The target was a lysozyme inhibitor LprI-like N-terminal domain-containing protein from Lysobacter.

Target sequence: MIARTALLAGLALAAAGTSARADDIDCDRASATMEIDICMSREYERADAELNDRYKRLREQLQRFEDEVECVACSGMSRMLVEAQRHWIAFRDRDCDAVYAHAADGSGRNQALLECLIEHTRTRTRQLDRRIEPAG

Starting nanobody, numbered sequentially along its chain: QVQLVQSGGGLVQAGGSLRLSCAASVRLSSFTVMGWYRQAPGKQRELVADILNGDITKYADSGKGRFTISRDNAKNTVYLQMNRLKPEDTAVYYCHALDLVSGFTEAWGQGTQVTVSS

Predicted structure:
């Protein structure tokens, strides 16, 4: 009786069915690649939320101006912002997809994607923020 | 919890073809990237191919020109078509999905053995 020992014991035990939870990681002490990826994903979420806040504020400001001022050339300012932002999102996403696709098969490509997303997003936030009038 | 269920694989002669399938429990557009990795006995797991939401694909050199990754969004399924198989393609193949932009989610399929005889 010859037993074939080439059985599947090489299963990636750590990889099977695993889903990581972002809120379980201490980002002040992250050092493993997965931990760093999670922390950068959190940073991107914060940057994206800040952008969305500035976008909403500017859109509302433009809408108020359109509603309060009779100006033919002013109509559609809010809609122009909506369209511009939609195109900008597509640009950011495609640009960063290209960064990810061009990266080598190394563990750093997730970080490269996230760095690209964060930089674009923070830059756009500053562009929009310069157009928002201070309260009061 | 995201589940990835694989099918396909098996034993095939060198020069033959196989198609691997990976069905996701959520819409494929939920992921930044999906792909296939493989692990041969005694070796590290390595990327084979991946596909992004814009259907942008990338292939490891070992399978470039022979392997094709694709997806069917209606069936929530990602495929790996493997042609002109070689004995060195023998490995356990794993489906992988990663979402980096709506939080962090990583999921792996259960693995599928591919064995290519000479």
């Amino acid at each position: 009786m010859i037993a074939r020992t080439a059985l599947l014991a090489g299963l990636a035990l750590a990889a099977a069915g695993t889903s990581a939870r972002a809120d379980d990681i201490d980002c002040d002490r992250a050092s493993a690649t997965m931990e760093i990826d999670i922390c950068m994903s959190r940073e991107y979420e914060r940057a994206d939320a800040e952008l969305n806040d500035r976008y909403k504020r500017l859109r509302e400001q433009l809408q108020r101006f359109e509603d309060e001022v009779e100006c033919v050339a002013c109509s559609g300012m809010s809609r122009m912002l909506v369209e511009a932002q939609r195109h900008w999102i597509a640009f950011r996403d495609r640009d960063c997809d290209a960064v990810y696709a061009h990266a080598a098969d190394g563990s750093g490509r997730n970080q490269a994607l996230l760095e690209c997303l964060i930089e674009h997003t923070r830059t756009r936030t500053r562009q929009l923020d310069r157009r928002i009038e201070p309260a009061g | 919890q995201v589940q990835l269920v694989q099918s396909g694989g098996g034993l095939v002669q060198a020069g033959g073809s196989l198609r691997l399938s990976c069905a996701a429990s959520v819409r494929l557009s939920s992921f930044t990237v999906m792909g296939w990795y493989r692990q041969a006995p005694g070796k590290q797991r390595e990327l084979v191919a991946d596909i992004l939401n814009g259907d942008i694909t990338k292939y490891a050199d070992s399978g470039k020109g022979r392997f094709t990754i694709s997806r069917d969004n209606a069936k929530n399924t990602v495929y790996l078509q493997m042609n002109r198989l070689k004995p060195e393609d023998t490995a356990v193949y794993y489906c992988h999905a990663l979402d980096l932009v709506s939080g962090f989610t990583e999921a792996w399929g259960q693995g599928t053995q591919v064995t290519v005889s000479s």

All structures and binding outcomes here were predicted by computer, not measured.

The first candidate carried T32V and L52I, and its predicted binding was far weaker than that of the starting design. The binder's Leu52, in CDR2, had rested against the target's Asp97 and Tyr100, while its Thr32, in CDR1, had only grazed the target's Leu113. The candidate could not be placed reliably. Isoleucine branches closer to the backbone than leucine and may have fitted poorly, but the loss of the threonine hydroxyl could also have mattered.

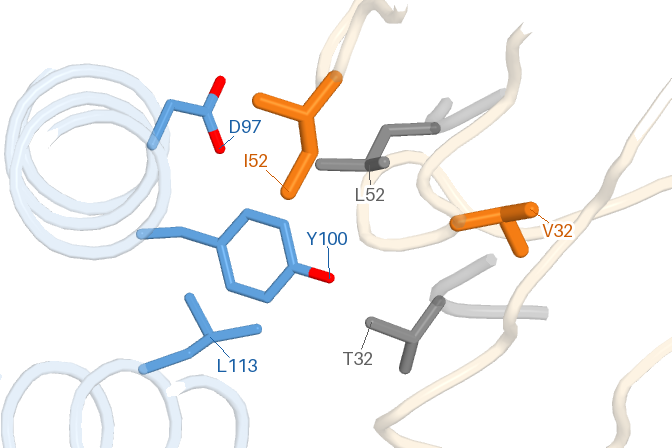
L52I and T32V beside the target's Asp97, Tyr100 and Leu113, with old side chains in gray, new ones in orange and target residues in blue. Here and below, any dashes link polar atoms that lie close in one sampled model; the discussion ignores those that don't recur across predictions.

The computed consequence of F31R with D50W was stronger binding. In CDR1, Phe31 had made no lasting contact, whereas Arg31 lay against the target's Asp93 and formed a salt bridge with Asp97. In CDR2, Asp50 had paired with the target's Arg109, and Trp50 instead spread over the target's Tyr100, Ala104 and Arg109. A positive charge beside acidic residues and a broad ring over that surface both plausibly helped.

The pose also shifted. The binder's Asn53 and Ile56 now met the target's Asp97 in place of Leu52, its Asp55 paired with the target's Arg94, and its Lys58 escaped the like charge of Arg109. Both swaps were carried forward.

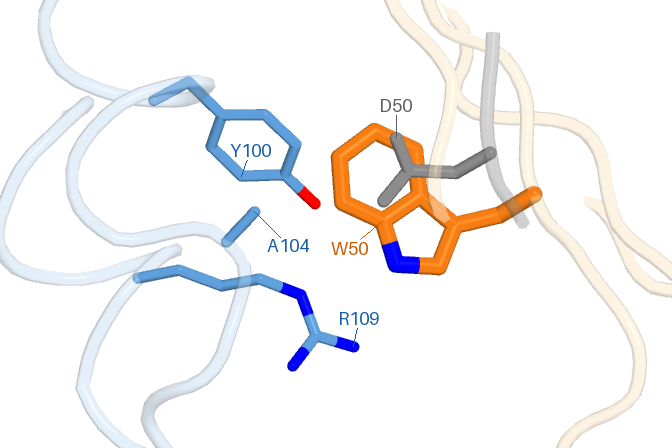
D50W beside the target's Tyr100, Ala104 and Arg109.

L52Y with F104Y gave essentially no change in predicted binding. Tyr52 kept leucine's contact with the target's Tyr100, reached Leu113 and hydrogen-bonded to Asp97. In CDR3, Tyr104 stayed against the target's Asp37 and Ile38 and added a backbone hydrogen bond to Ser41. As the pose moved, however, the binder's Val33 left the target's Tyr100 and its Asp55 lost Arg94. Gains and losses may have cancelled, and neither swap was kept.

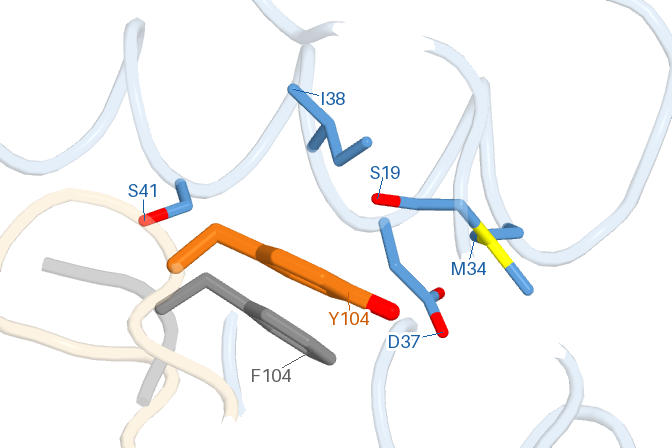
F104Y with the target's Met34, Asp37, Ile38 and Ser41.

V33N with F104Y, compared with the best design so far, was predicted to reduce affinity sharply. In CDR1, Asn33 replaced valine's nonpolar contact with the target's Tyr100 by a hydrogen bond. The binder's Tyr104 touched the target's Ile38 but no longer Asp37, and its Trp50 slipped off the target's Ala104. These modest losses did not fully explain so large a drop, and the pair was set aside.

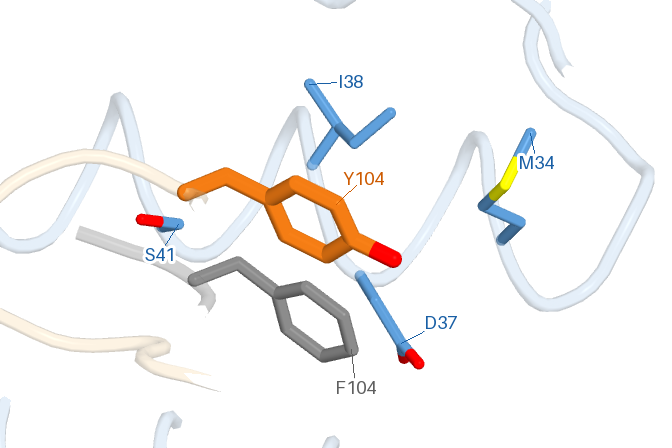
F104Y near the target's Met34, Asp37, Ile38 and Ser41.

With V33N, L52Y and F104Y together, predicted binding was stronger than for the best design so far. The binder's Asn33 hydrogen-bonded to the target's Tyr100, while Tyr52 lay against that ring and hydrogen-bonded to Asp97. The binder's Tyr104 held the target's Asp37, Ile38 and Ser41, although the bridge from binder Asp55 to target Arg94 was lost.

This candidate differed from the previous one only by L52Y, and from the one before that only by V33N, so each swap helped when the other two were present. Asn33 and Tyr52 probably worked as a pair around the target's Tyr100. All three swaps were carried forward.

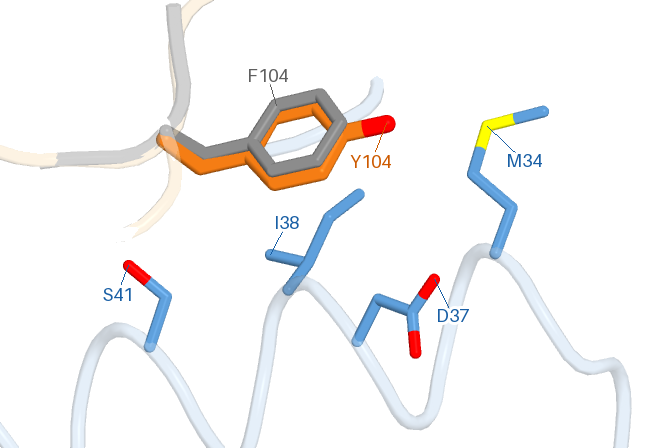
F104Y alongside the target's Met34, Asp37, Ile38 and Ser41.

The modelled consequence of N33W with L98T was greatly weakened binding. The binder's Asn33 had supplied a hydrogen bond to the target's Tyr100, and its Leu98, in CDR3, had only brushed the target's Asn110. No dependable pose emerged. Tryptophan may have been too bulky where Trp50 and Tyr52 already surrounded the same target ring, though L98T could have contributed.

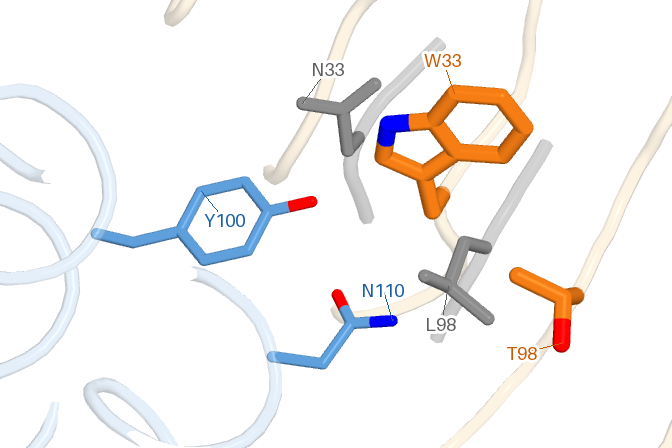
N33W and L98T with the target's Tyr100 and Asn110.

T57I with S102R made a better predicted binder. Position 57, in CDR2, had no consistent target contact before or after, and Arg102, in CDR3, only skimmed the target's Glu45, as serine had. The pose shifted, restoring the bridge from binder Asp55 to target Arg94. Meanwhile the binder's Arg31 lost a salt bridge to the target's Asp93, and Tyr52 drew away from Asp97. The swapped residues' own contacts did not explain the gain, which may have come from loop positioning. Both swaps were kept.

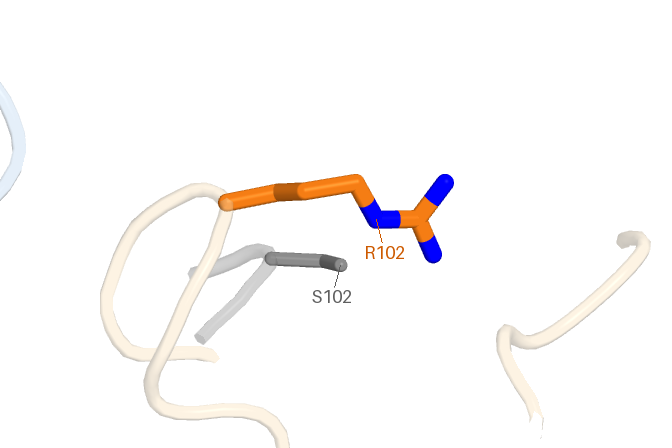
S102R, with no target residue near enough to be drawn.

D55G with R102S was predicted to cut affinity heavily relative to the best design so far. Glycine removed the binder's carboxylate opposite the target's Arg94, and serine undid the recent swap near the target's Glu45. The resulting complex was too uncertain to read. Losing the salt bridge and loosening CDR2 were plausible causes, but they could not be separated from the reversion.

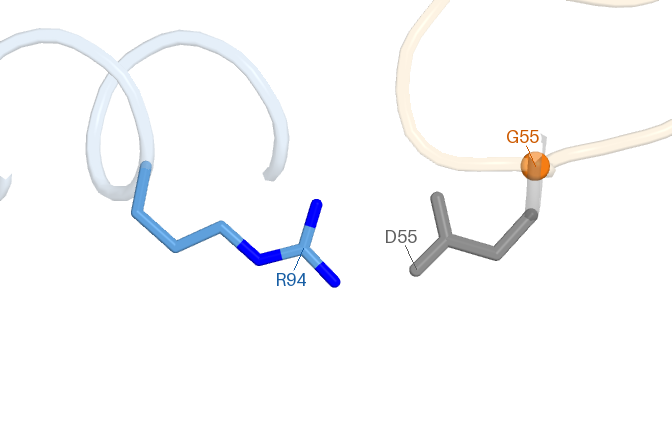
D55G and the target's Arg94, with the candidate laid onto the earlier design's pose.

Predicted binding for R31Y with N33T was weaker than for the best design so far. Arg31 had formed a salt bridge with the target's Asp97, despite sitting near the positive Arg94. Tyr31 instead hydrogen-bonded to the target's Asp93 and leaned on Leu113 and Leu117, while Thr33 preserved the hydrogen bond to the target's Tyr100. In the shifted pose, the binder's Tyr52 regained Asp97 but its Asp55 lost Arg94. The added nonpolar contact apparently did not repay the lost charge pairing.

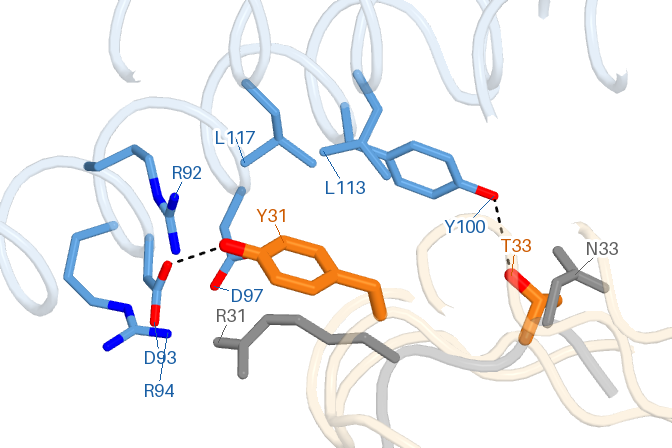
R31Y and N33T among the target's Asp93, Arg94, Asp97, Tyr100, Leu113 and Leu117.

The expected consequence of Y52S with V101L was a steep loss of binding. The binder's Tyr52 had rested on the target's Tyr100, and its Val101, in CDR3, on the target's Tyr44. The candidate found no trustworthy position. Serine was probably too small to replace the ring, and the longer leucine may have crowded Tyr44.

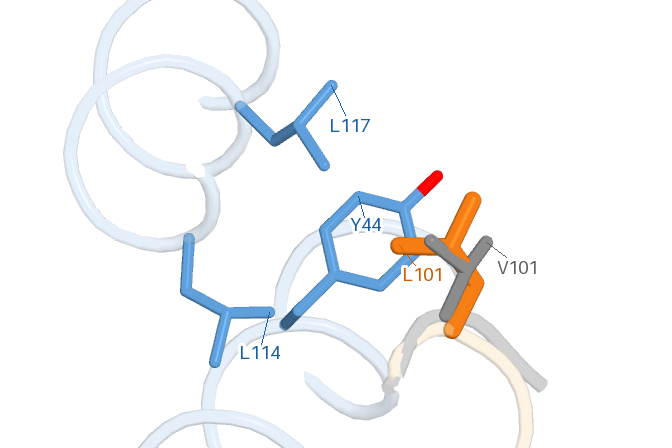
V101L near the target's Tyr44, Leu114 and Leu117.

D55N, L98P and R102G made a far worse predicted binder. Asparagine kept the shape of the binder's Asp55 but removed the charge that had paired with the target's Arg94. The binder's Leu98 and Arg102 had made only glancing contact, with the target's Asn110 and Glu45 respectively. With no reliable pose, the cause stayed open, since rigid proline and flexible glycine could also have reshaped CDR3.

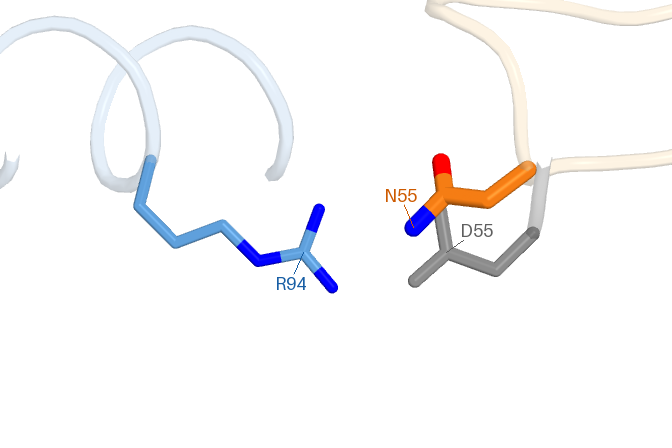
D55N and the target's Arg94, with the candidate overlaid on the earlier design's pose.

W50D with Y104F, both returns to starting residues, was predicted to lower affinity greatly against the best design so far. Asp50 recovered its salt bridge to the target's Arg109 but gave up tryptophan's coverage of the target's Tyr100 and Ala104. Phe104 kept the target's Ile38 and Ser41 and traded Asp37 for Met34. The pose moved, breaking the bridges from the binder's Asp55 and Lys58 to the target's Arg94 and Asp105. This suggested that broad coverage suited position 50 better than a charge pair, although neither swap was tested alone.

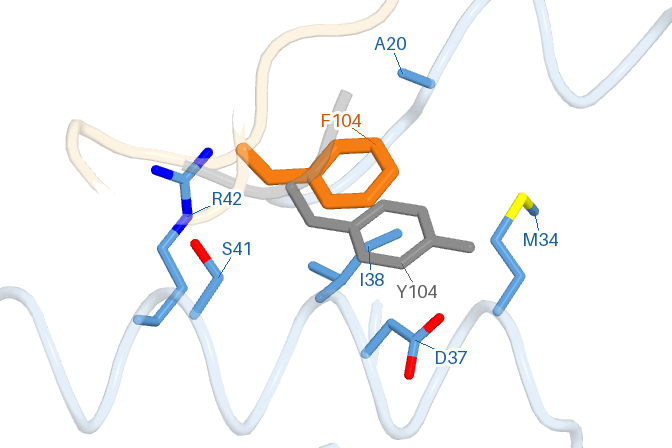
Y104F with the target's Met34, Asp37, Ile38 and Ser41.

Modelled binding for R31N with W50Y fell far below that of the best design so far. Asparagine lacked the reach and charge with which the binder's Arg31 had engaged the target's Asp97. Tyrosine offered a smaller ring than Trp50 had laid over the target's Tyr100, Ala104 and Arg109. No credible pose was found, and either loss might have been responsible.

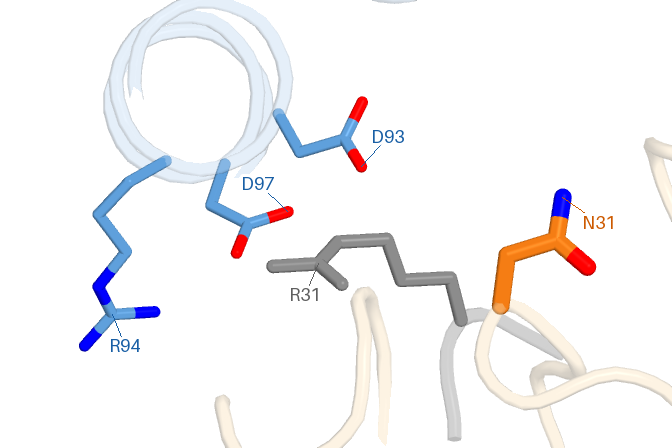
R31N with the target's Asp93, Arg94 and Asp97, the candidate laid onto the earlier design's pose.

The predicted consequence of L100P with R102K was much weaker binding. In CDR3, the binder's Leu100 had nestled against the target's Asn110 and Leu114 and made a backbone hydrogen bond to Ser41. The new complex could not be modelled reliably. Proline shortens the side chain, lacks a backbone NH and restricts the loop, so it seemed a likelier cause than lysine, which kept the charge near the target's Glu45.

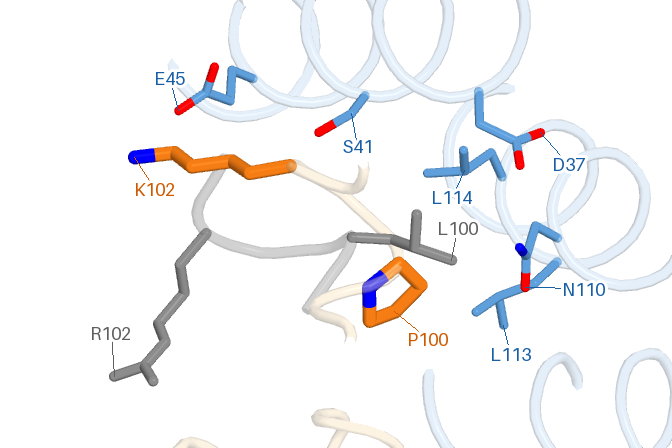
L100P and R102K near the target's Ser41, Glu45, Asn110 and Leu114, superposed on the earlier design's pose.

Y52T, I56L and G103M gave a much worse binder in the prediction. The binder's Tyr52 and Ile56 had both touched the target's Tyr100, with Ile56 also meeting Asp97 and Ala101. In CDR3, the backbone of Gly103 had hydrogen-bonded to the target's Glu45. The candidate's placement was uncertain. Removing a ring, moving a branch point and adding a side chain where glycine had none could each have spoiled the fit.

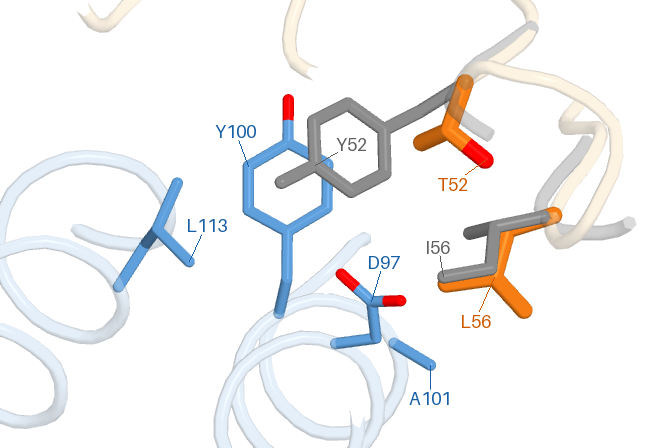
I56L and Y52T by the target's Asp97, Tyr100 and Ala101, overlaid on the earlier design's pose.

R31H, N33I and E106K, compared with the best design so far, were predicted to reduce affinity severely. His31 hydrogen-bonded to the target's Asp93 and touched Leu117 but lacked arginine's bridge to Asp97. Ile33 lost the hydrogen bond to the target's Tyr100, and Lys106, in CDR3, stayed at the fringe of the target's Met34, as glutamate had. The pose shifted, pulling the binder's Trp50 off the target's Ala104 and its Leu100 off Leu114. The polar losses in CDR1 offered a plausible explanation, though the charge reversal may have added to them.

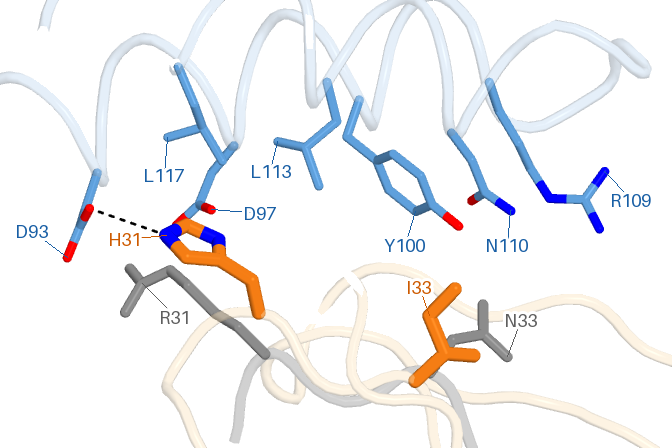
R31H and N33I with the target's Asp93, Asp97, Tyr100, Asn110 and Leu117.

The best design overall was the candidate that added T57I and S102R to F31R, V33N, D50W, L52Y and F104Y. It was predicted to bind far better than the starting design, with a confidently modelled interface.

Final sequence: QVQLVQSGGGLVQAGGSLRLSCAASVRLSSRTNMGWYRQAPGKQRELVAWIYNGDIIKYADSGKGRFTISRDNAKNTVYLQMNRLKPEDTAVYYCHALDLVRGYTEAWGQGTQVTVSS

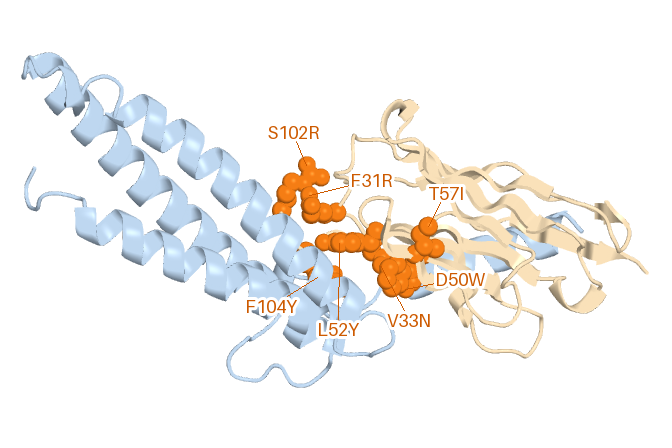
The whole final complex, with the target in pale blue, the binder in pale orange and side chains that differ from the start as orange spheres.

Taken together, the predictions favored surrounding the target's Tyr100 with a broad aromatic side chain at binder position 50, tyrosine at 52, a small hydrogen-bonding residue at 33 paired with that tyrosine, and isoleucine at 56. Around this core they favored complementary polar groups: the binder's Arg31 and Asn53 toward the target's Asp97, Asp55 toward Arg94, and Lys58 toward Asp105. In CDR3, the favored design set Leu100 against the target's Asn110 and Leu114, Val101 against Tyr44, and Tyr104 against Asp37 and Ile38, with backbone hydrogen bonds to Ser41 and Glu45. It also held Ile57 and Arg102, whose benefit remained unexplained.

The predictions disfavored candidates that removed the charge at binder position 31 or 55, shrank the ring at 50 or 52, put large nonpolar residues at 33, introduced proline into CDR3 or replaced Gly103. Because every candidate combined swaps, these were patterns to avoid rather than isolated effects.